A nanobody against a Bacillaceae helix-turn-helix transcriptional regulator

Target regulator: MVHYEPSSFHLIREIKRMMTEKEYYFLLRRKKKITHIEIAKHIGCSQSLISRYERGNSDMSKIKIEKYRSYIDQK

Starting nanobody (numbered sequentially along the chain): QVQLQESGGGLEQPGGSLRLSCATSGVDSGDYFLGWYRQAPGKQRELVATFLADFSPRYADFVEGRFTISRDNAKNTVYLQMNGLRPEDTAVYYCHALEIDVLAGTYTQYWGQGTQVTVSS

Here is the predicted structure of the unmutated complex.
């Protein structure tokens, strides 16, 4: 009998495949304990824009997205 | 510590409905994919539905719009509304939480004990 449960490796691989860049940075931001206020100050926008962007209720300019991601990556 | 407890399984006729519940504890809703998997006898466990935080849920193709995942954060409960049940939906349904530490690149799975759903042919 196979000791590894094949569904476990398959299941993790499926989640990795489904995870979007937005979800990745959402998780990374939270792991690093970076607040919406902190990022909003960095990129020069309102915290509500960051919140709406993450929820898919609004978009941000390419430049703001790059600053958002760069800030999270560097911190 | 993470704890997941399913309920709501049972016997239904084809075309029937069931609502599964998963009581959660130790799960911060913004840090975990929460969802449902199922396992039929002799088959591998497979994704039914999952979501992260306020992002849109994902459903397996076989769901075909018949199931809806939702939550009540005040009750720390995740639901699976199952409509249009078919005999091939017969399986043990498991509540699942996946903690992803994207910084460390690690994945930790938590499973409930499962609840049996049986759809007669």
């Amino acid at each position: 009998m196979v000791h590894y449960e094949p569904s476990s490796f398959h299941l993790i691989r499926e989640i990795k495949r489904m995870m979007t860049e937005k979800e990745y940075y959402f998780l990374l931001r939270r792991k690093k304990k970076i607040t919406h206020i902190e990022i909003a100050k960095h990129i020069g926008c309102s915290q509500s824009l960051i919140s709406r962007y993450e929820r898919g209720n609004s978009d941000m300019s390419k430049i703001k997205i790059e600053k958002y991601r760069s800030y999270i990556d560097q911190k | 510590q993470v704890q997941l407890q399913e309920s709501g399984g049972g016997l239904e006729q084809p075309g029937g409905s069931l609502r599964l519940s998963c009581a959660t504890s130790g799960v911060d809703s913004g840090d975990y994919f929460l969802g449902w998997y199922r396992q039929a006898p002799g088959k591998q466990r497979e994704l039914v539905a999952t979501f992260l935080a306020d992002f849109s849920p994902r459903y397996a193709d076989f769901v075909e719009g018949r199931f809806t995942i939702s939550r009540d954060n005040a009750k720390n409960t995740v639901y699976l509304q199952m409509n249009g049940l078919r005999p091939e939906d017969t399986a043990v349904y498991y509540c699942h939480a996946l903690e992803i530490d994207v910084l460390a690149g690690t994945y930790t799975q938590y499973w409930g004990q499962g609840t049996q759903v049986t759809v007669s042919s």

All structures and binding effects here, however plausible, are computed rather than measured.

1. The predicted outcome of Asp31 to Pro, Phe55 to Arg and Leu103 to Pro is a large loss of binding. No reliable complex emerges. Originally, Asp31 pairs with target Arg30, Phe55 lies against target Lys22, Glu23, Phe26 and Glu54, and Leu103 meets target Leu28 and Lys31. Lost contacts or proline-stiffened loops could be responsible.

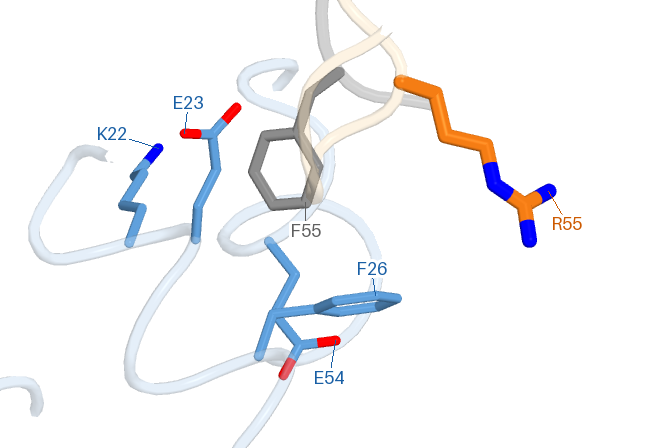
Phe55 to Arg overlaid on the earlier pose near target Lys22, Glu23, Phe26 and Glu54, with the old side chain gray, the new orange and the target blue. These views use one predicted model apiece and draw its polar contacts as dashes; the discussion ignores those that don't recur across predictions.

2. When Asp54 to Glu and Phe55 to Trp are modeled in CDR2, the complex is destabilized. The salt bridge to target Arg55 survives, and the tryptophan adds a hydrogen bond to the backbone of target Glu54. Elsewhere, though, the binder loses contacts with target Ile15, Met18 and Arg30, suggesting that the longer side chains disturb its seating.

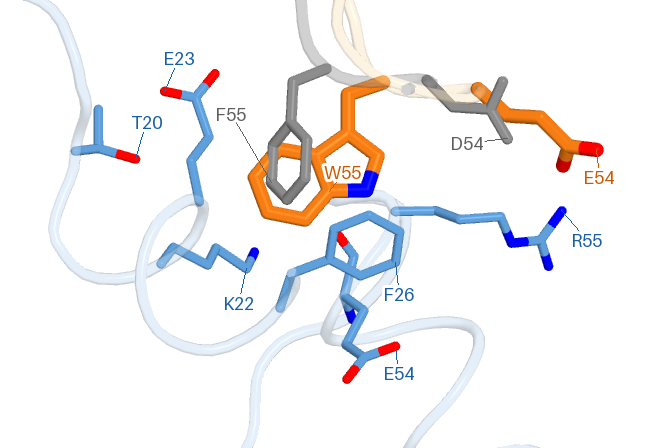
Asp54 to Glu and Phe55 to Trp near target Phe26, Glu54 and Arg55.

3. With Phe33 to Met and Asp101 to Leu, the predicted grip loosens sharply. Phe33 in CDR1 spans target Ile15, Met19 and Glu23, whereas methionine reaches only Met19. Leucine in CDR3 cannot reproduce the salt bridge from Asp101 to target Lys31, and the nanobody shifts.

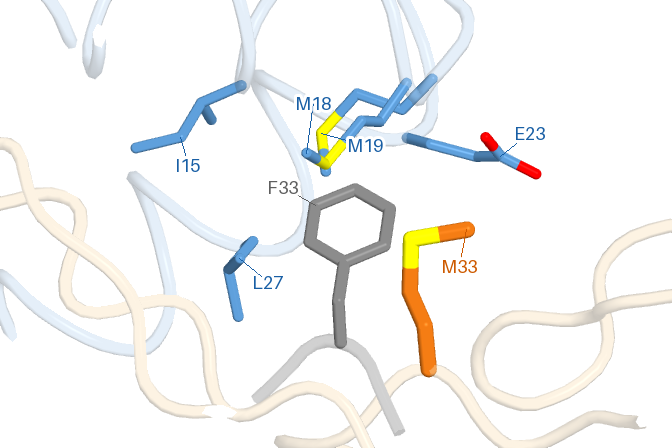
Phe33 to Met near target Ile15, Met19 and Glu23.

4. Following Gly30 to Asp, Phe33 to Arg and Leu52 to Phe, the modeled complex is less stable. Asp30 leans on target Arg30, and Phe52 keeps the leucine's partners, target Glu23, Phe26 and Leu27. Arg33 pairs with target Glu23 but abandons Ile15 and Met19, probably a poor trade. The binder moves, pulling its framework off target Leu11 and Met18.

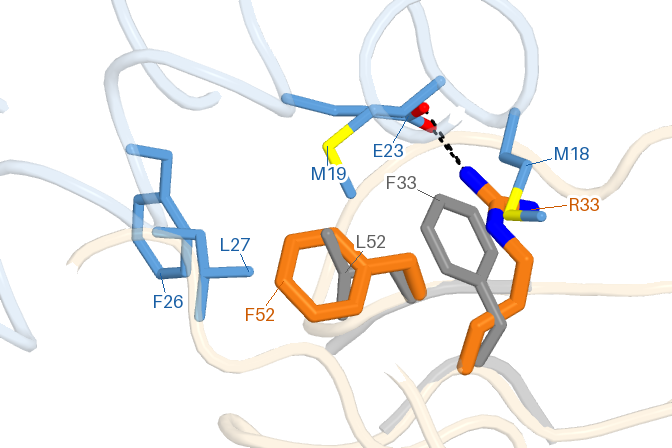
Leu52 to Phe and Phe33 to Arg near target Met19, Glu23 and Phe26, with the old binder overlaid on the new pose.

5. Relative to the running best, still the starting design, the variant with Gly30 to Asp, Thr50 to Leu and Arg58 to Lys is predicted to bind better. The contacts do not show why. Asp30 loses the glycine's backbone hydrogen bond to target Arg30, and position 50 still only grazes target Ile15. Lys58 retains contact with target Met18 and the salt bridge to Glu23, but drops a hydrogen bond. This variant becomes the running best.

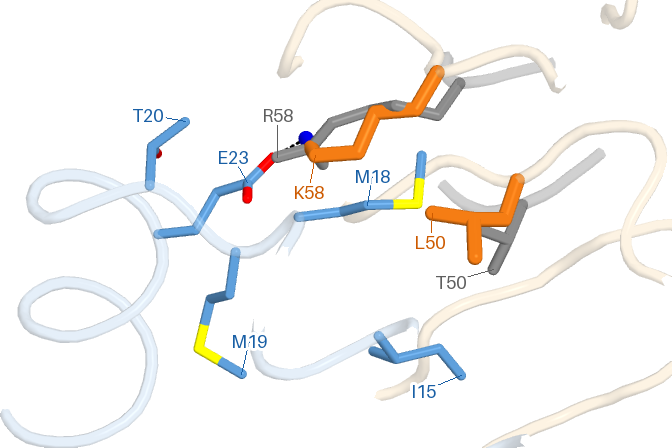
Arg58 to Lys and Thr50 to Leu near target Ile15, Met18 and Glu23.

6. Leu50 to Val with Glu99 to Arg is expected to strengthen the complex. Val50 merely brushes target Ile15, and neither residue at 99 steadily touches the target, so the effect may be indirect. Binder Phe33 trades target Glu23 for Leu27, while Leu98 and Ile100 reach target Ile12 and Lys16, respectively. Both mutations are carried forward.

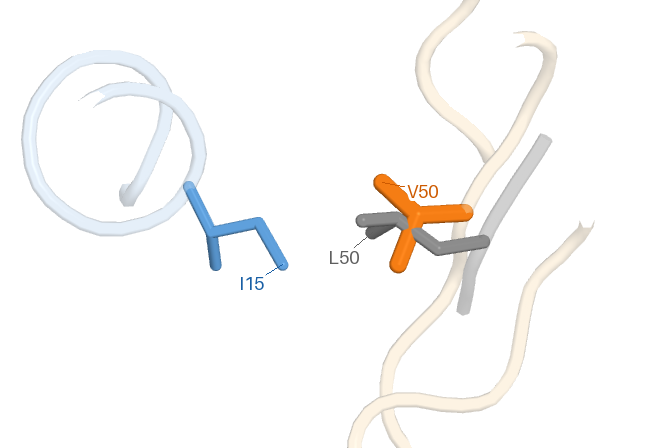
Leu50 to Val beside target Ile15.

7. The computed outcome of Ile100 to Trp and Gln109 to Phe is a loss of binding. Trp100 spreads from target Lys16 onto Ile12, Ile15 and Met19, and Phe109 covers target Leu11 and Ile12. That coverage apparently fails to repay the loss of Gln109's hydrogen bond to target Ser8 and of Val102's contact with target Met19.

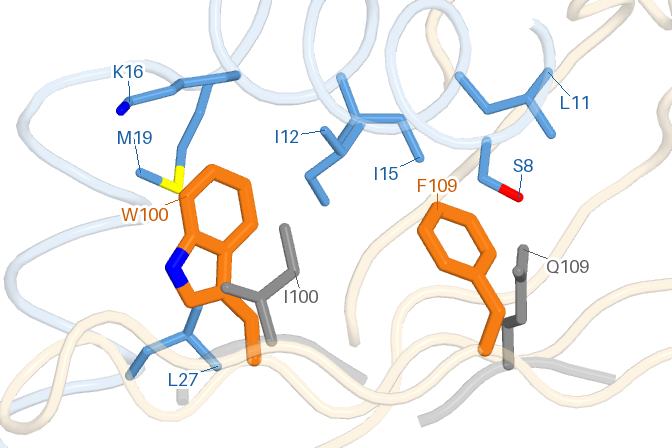
Ile100 to Trp and Gln109 to Phe near target Ser8, Ile12 and Met19.

8. When Lys58 to Trp, Ile100 to Gln and Val102 to Ile are modeled, the complex is severely destabilized, with no dependable pose. Tryptophan cannot form a salt bridge with target Glu23, and glutamine makes the contact with target Lys16 more polar. Isoleucine might crowd the valine's niche among target Met19, Tyr24, Leu27 and Leu28.

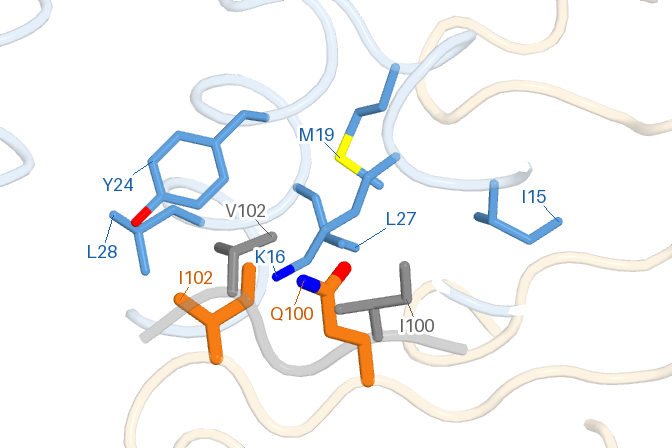
Val102 to Ile and Ile100 to Gln near target Lys16, Tyr24 and Leu28.

9. With Phe33 to Ser and Ala53 to Arg, the predicted grip loosens drastically, leaving no trustworthy pose. Serine is probably too small and polar to cover target Ile15, Met19 and Leu27 as the ring does. Arginine brings length and charge where a methyl group rests on target Phe26.

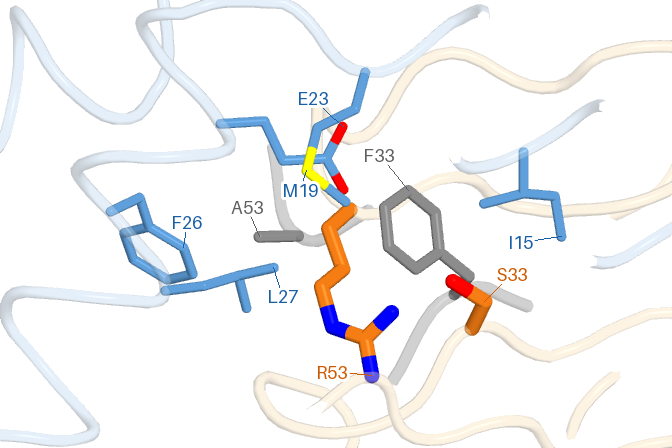
Phe33 to Ser and Ala53 to Arg near target Ile15, Met19 and Phe26.

10. Following Ala53 to Tyr and Asp101 to His, the modeled complex is far less stable, and its arrangement is uncertain. Tyrosine may not fit the alanine's place against target Phe26, while histidine lacks the negative charge that pairs with target Lys31.

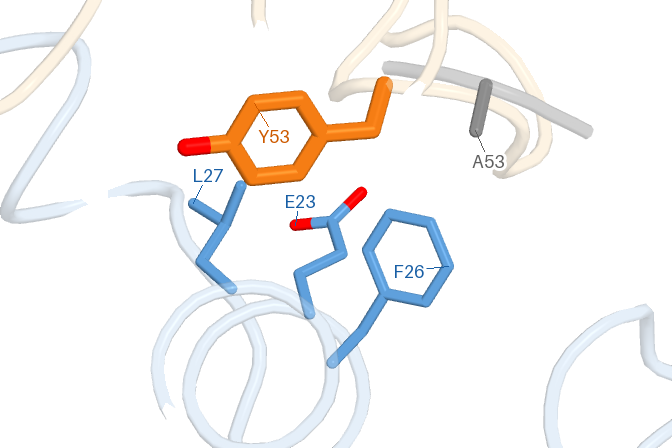
Ala53 to Tyr overlaid on the earlier pose near target Glu23, Phe26 and Leu27.

11. Relative to the running best, the variant with Ser29 to Leu and Leu98 to Val is predicted to bind better. Position 29 has no persistent target contact either way. Val98 keeps target Ile12 but releases Ile15, which binder Ile100 takes up, so the shorter side chain may let CDR3 settle differently. Both mutations join the running best.

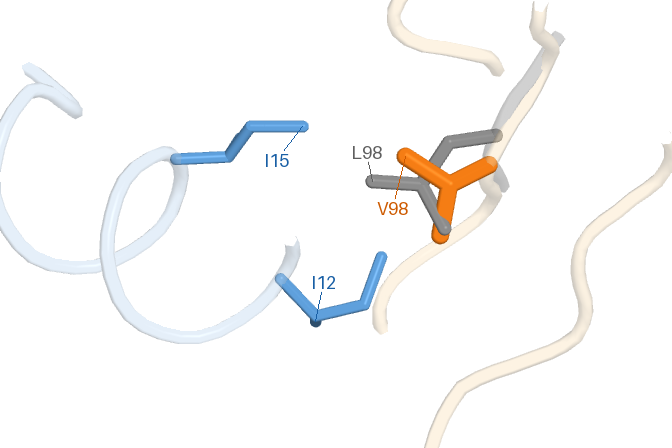
Leu98 to Val beside target Ile12 and Ile15.

12. Phe33 to Arg, Ala53 to Ser and Tyr107 to Leu together are expected to weaken the complex greatly. Arg33 and Ser53 make polar contacts with target Glu23, and Leu107 extends from target Ile12 to Ile15 and Lys16. But the binder shifts, Leu52 leaves target Phe26 and Leu27, and position 33 loses target Met19 and Leu27. Polar gains seem not to replace this hydrophobic packing.

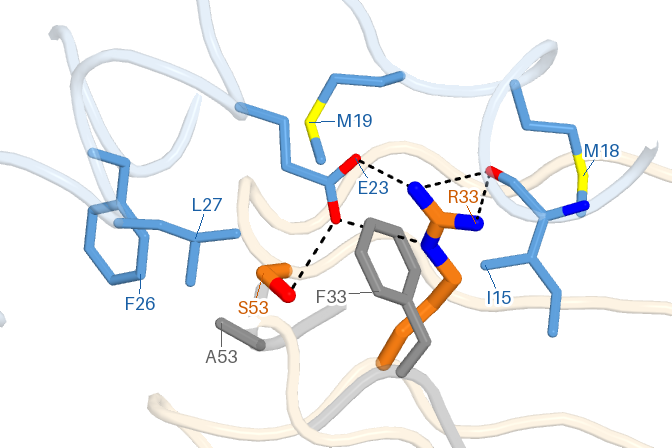
Phe33 to Arg and Ala53 to Ser near target Glu23, Phe26 and Leu27.

13. The predicted outcome of Lys58 to Arg and Gln109 to Glu is no real change in binding. Arginine keeps the salt bridge to target Glu23 and regains its hydrogen bond to the Met18 backbone, while Glu109 still bonds to target Ser8. Both swaps preserve the existing interactions, and the running best stays.

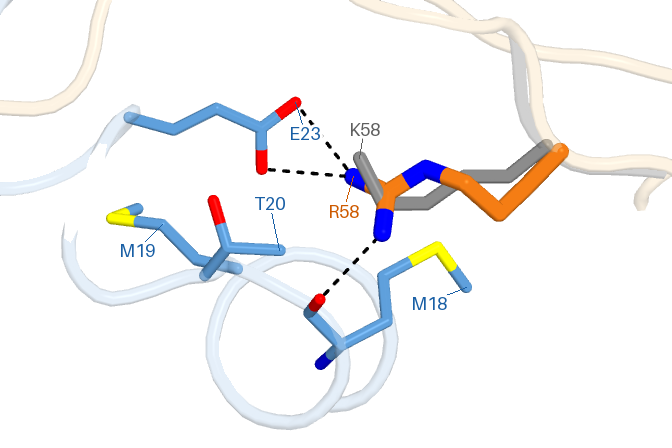
Lys58 to Arg near target Met18 and Glu23.

14. When Asp54 to Pro and Tyr107 to Arg are modeled, the complex is strongly destabilized. Proline touches target Phe26 and Arg55 but forfeits the salt bridge that Asp54 makes with the latter. Arg107 still rests on target Ile12, yet its positive charge near target Lys16 is likely repulsive.

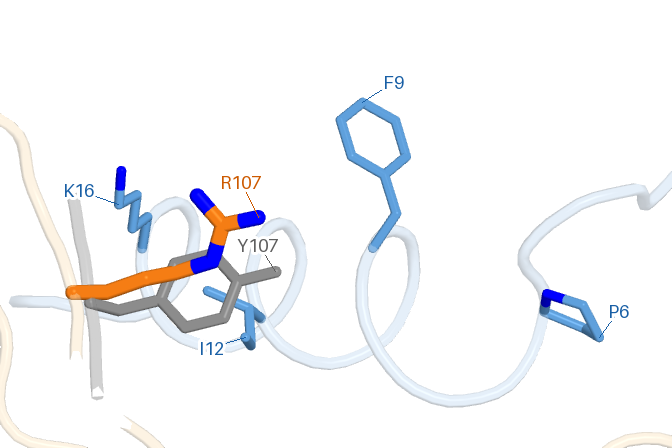
Tyr107 to Arg near target Ile12 and Lys16.

15. With Lys58 to Leu and Gly105 to Trp, the predicted grip loosens. Leucine keeps target Met18 but cannot pair with Glu23. Trp105 lies across target Lys16, Met19 and Tyr24, at the expense of the glycine's backbone hydrogen bond to Lys16. Either lost polar link could matter, as could the framework contacts lost at target Leu11 and Met18.

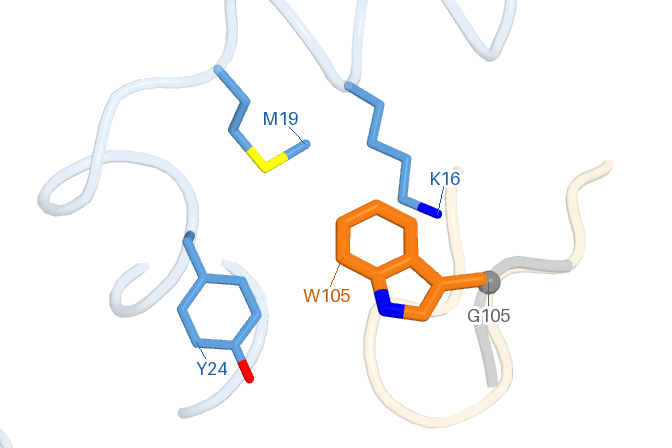
Gly105 to Trp near target Lys16, Met19 and Tyr24.

16. Following Phe33 to Val, Ile100 to Asn and Val102 to Ile, the modeled complex is much less stable, with no convincing pose. Shrinking Phe33 and making Ile100 polar probably strips cover from target Ile15, which both touch. Ile102 again appears only alongside other mutations, so its own effect is unknown.

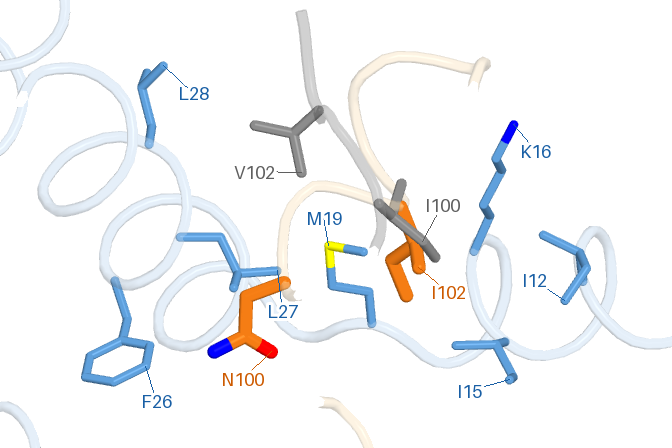
Val102 to Ile and Ile100 to Asn overlaid on the earlier pose near target Ile15, Lys16 and Leu28.

17. Relative to the running best, the variant with Phe55 to Trp and Asp101 to Glu is predicted to bind far worse. Tryptophan keeps the phenylalanine's partners and adds target Arg55. Glu101 retains the salt bridge to target Lys31 but no longer nestles against it, and binder Ile100 leaves target Ile15. These modest changes hardly explain so large a drop.

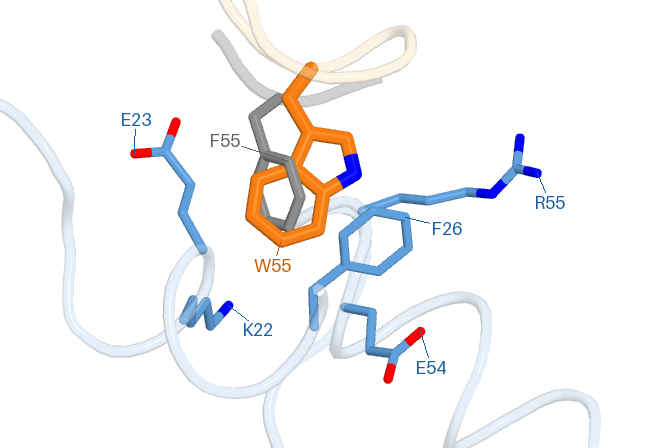
Phe55 to Trp near target Lys22, Phe26 and Arg55.

18. Asp54 to Asn with Phe55 to Gly is expected to weaken the complex. Asn54 exchanges the salt bridge for hydrogen bonds to target Glu23, Glu54 and Arg55, while Gly55 only skims target Arg55. Perhaps for want of the ring, the binder shifts and its framework leaves target Leu11 and Met18.

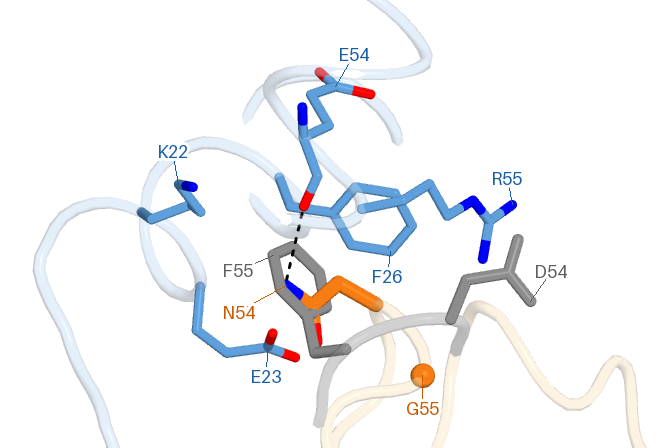
Asp54 to Asn and Phe55 to Gly near target Glu23, Phe26 and Arg55, with the old binder overlaid on the new pose.

The best design overall is variant 11, confidently modeled and predicted to bind far better than the start. It carries Ser29 to Leu, Gly30 to Asp, Thr50 to Val, Arg58 to Lys, Leu98 to Val and Glu99 to Arg.

Final nanobody: QVQLQESGGGLEQPGGSLRLSCATSGVDLDDYFLGWYRQAPGKQRELVAVFLADFSPKYADFVEGRFTISRDNAKNTVYLQMNGLRPEDTAVYYCHAVRIDVLAGTYTQYWGQGTQVTVSS

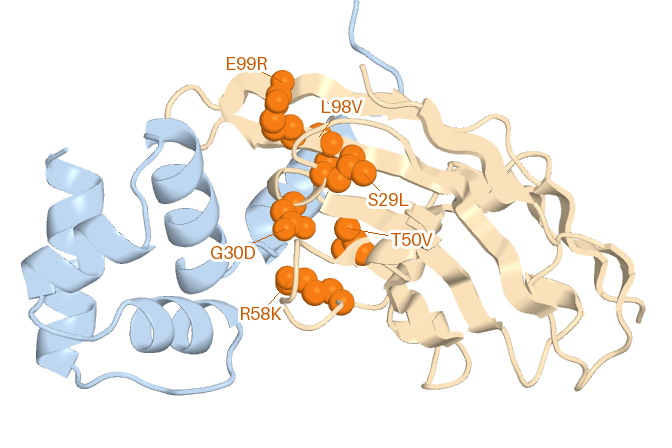
The final complex, with the target pale blue, the binder pale orange and side chains that differ from the start as orange spheres.

The predictions favor close-fitting hydrophobic cover of this target's helices, although paired and triple mutations leave individual contributions uncertain. Keep Phe33 over target Ile15, Met19 and Leu27, and Leu52, a small Ala53 and Phe55 around target Phe26. In CDR3, aliphatic residues at 98, 100, 102 and 103 suit the surface from target Ile12 to Leu28, with Tyr107 also on Ile12. Framework Tyr37, Arg45 and Trp111 surround target Leu11, and Leu47 meets target Met18.

The favored polar contacts are aspartates at 31, 54 and 101 for target Arg30, Arg55 and Lys31, and lysine or arginine at 58 for target Glu23. Gly105 and Gln109 supply hydrogen bonds to target Lys16 and Ser8. The models argue against replacing Phe33 or Phe55, removing those charges, putting a positive charge at 107, or adding bulky aromatics merely to gain contact. Predicted gains come instead from changes mostly at the margins, which leave this core intact.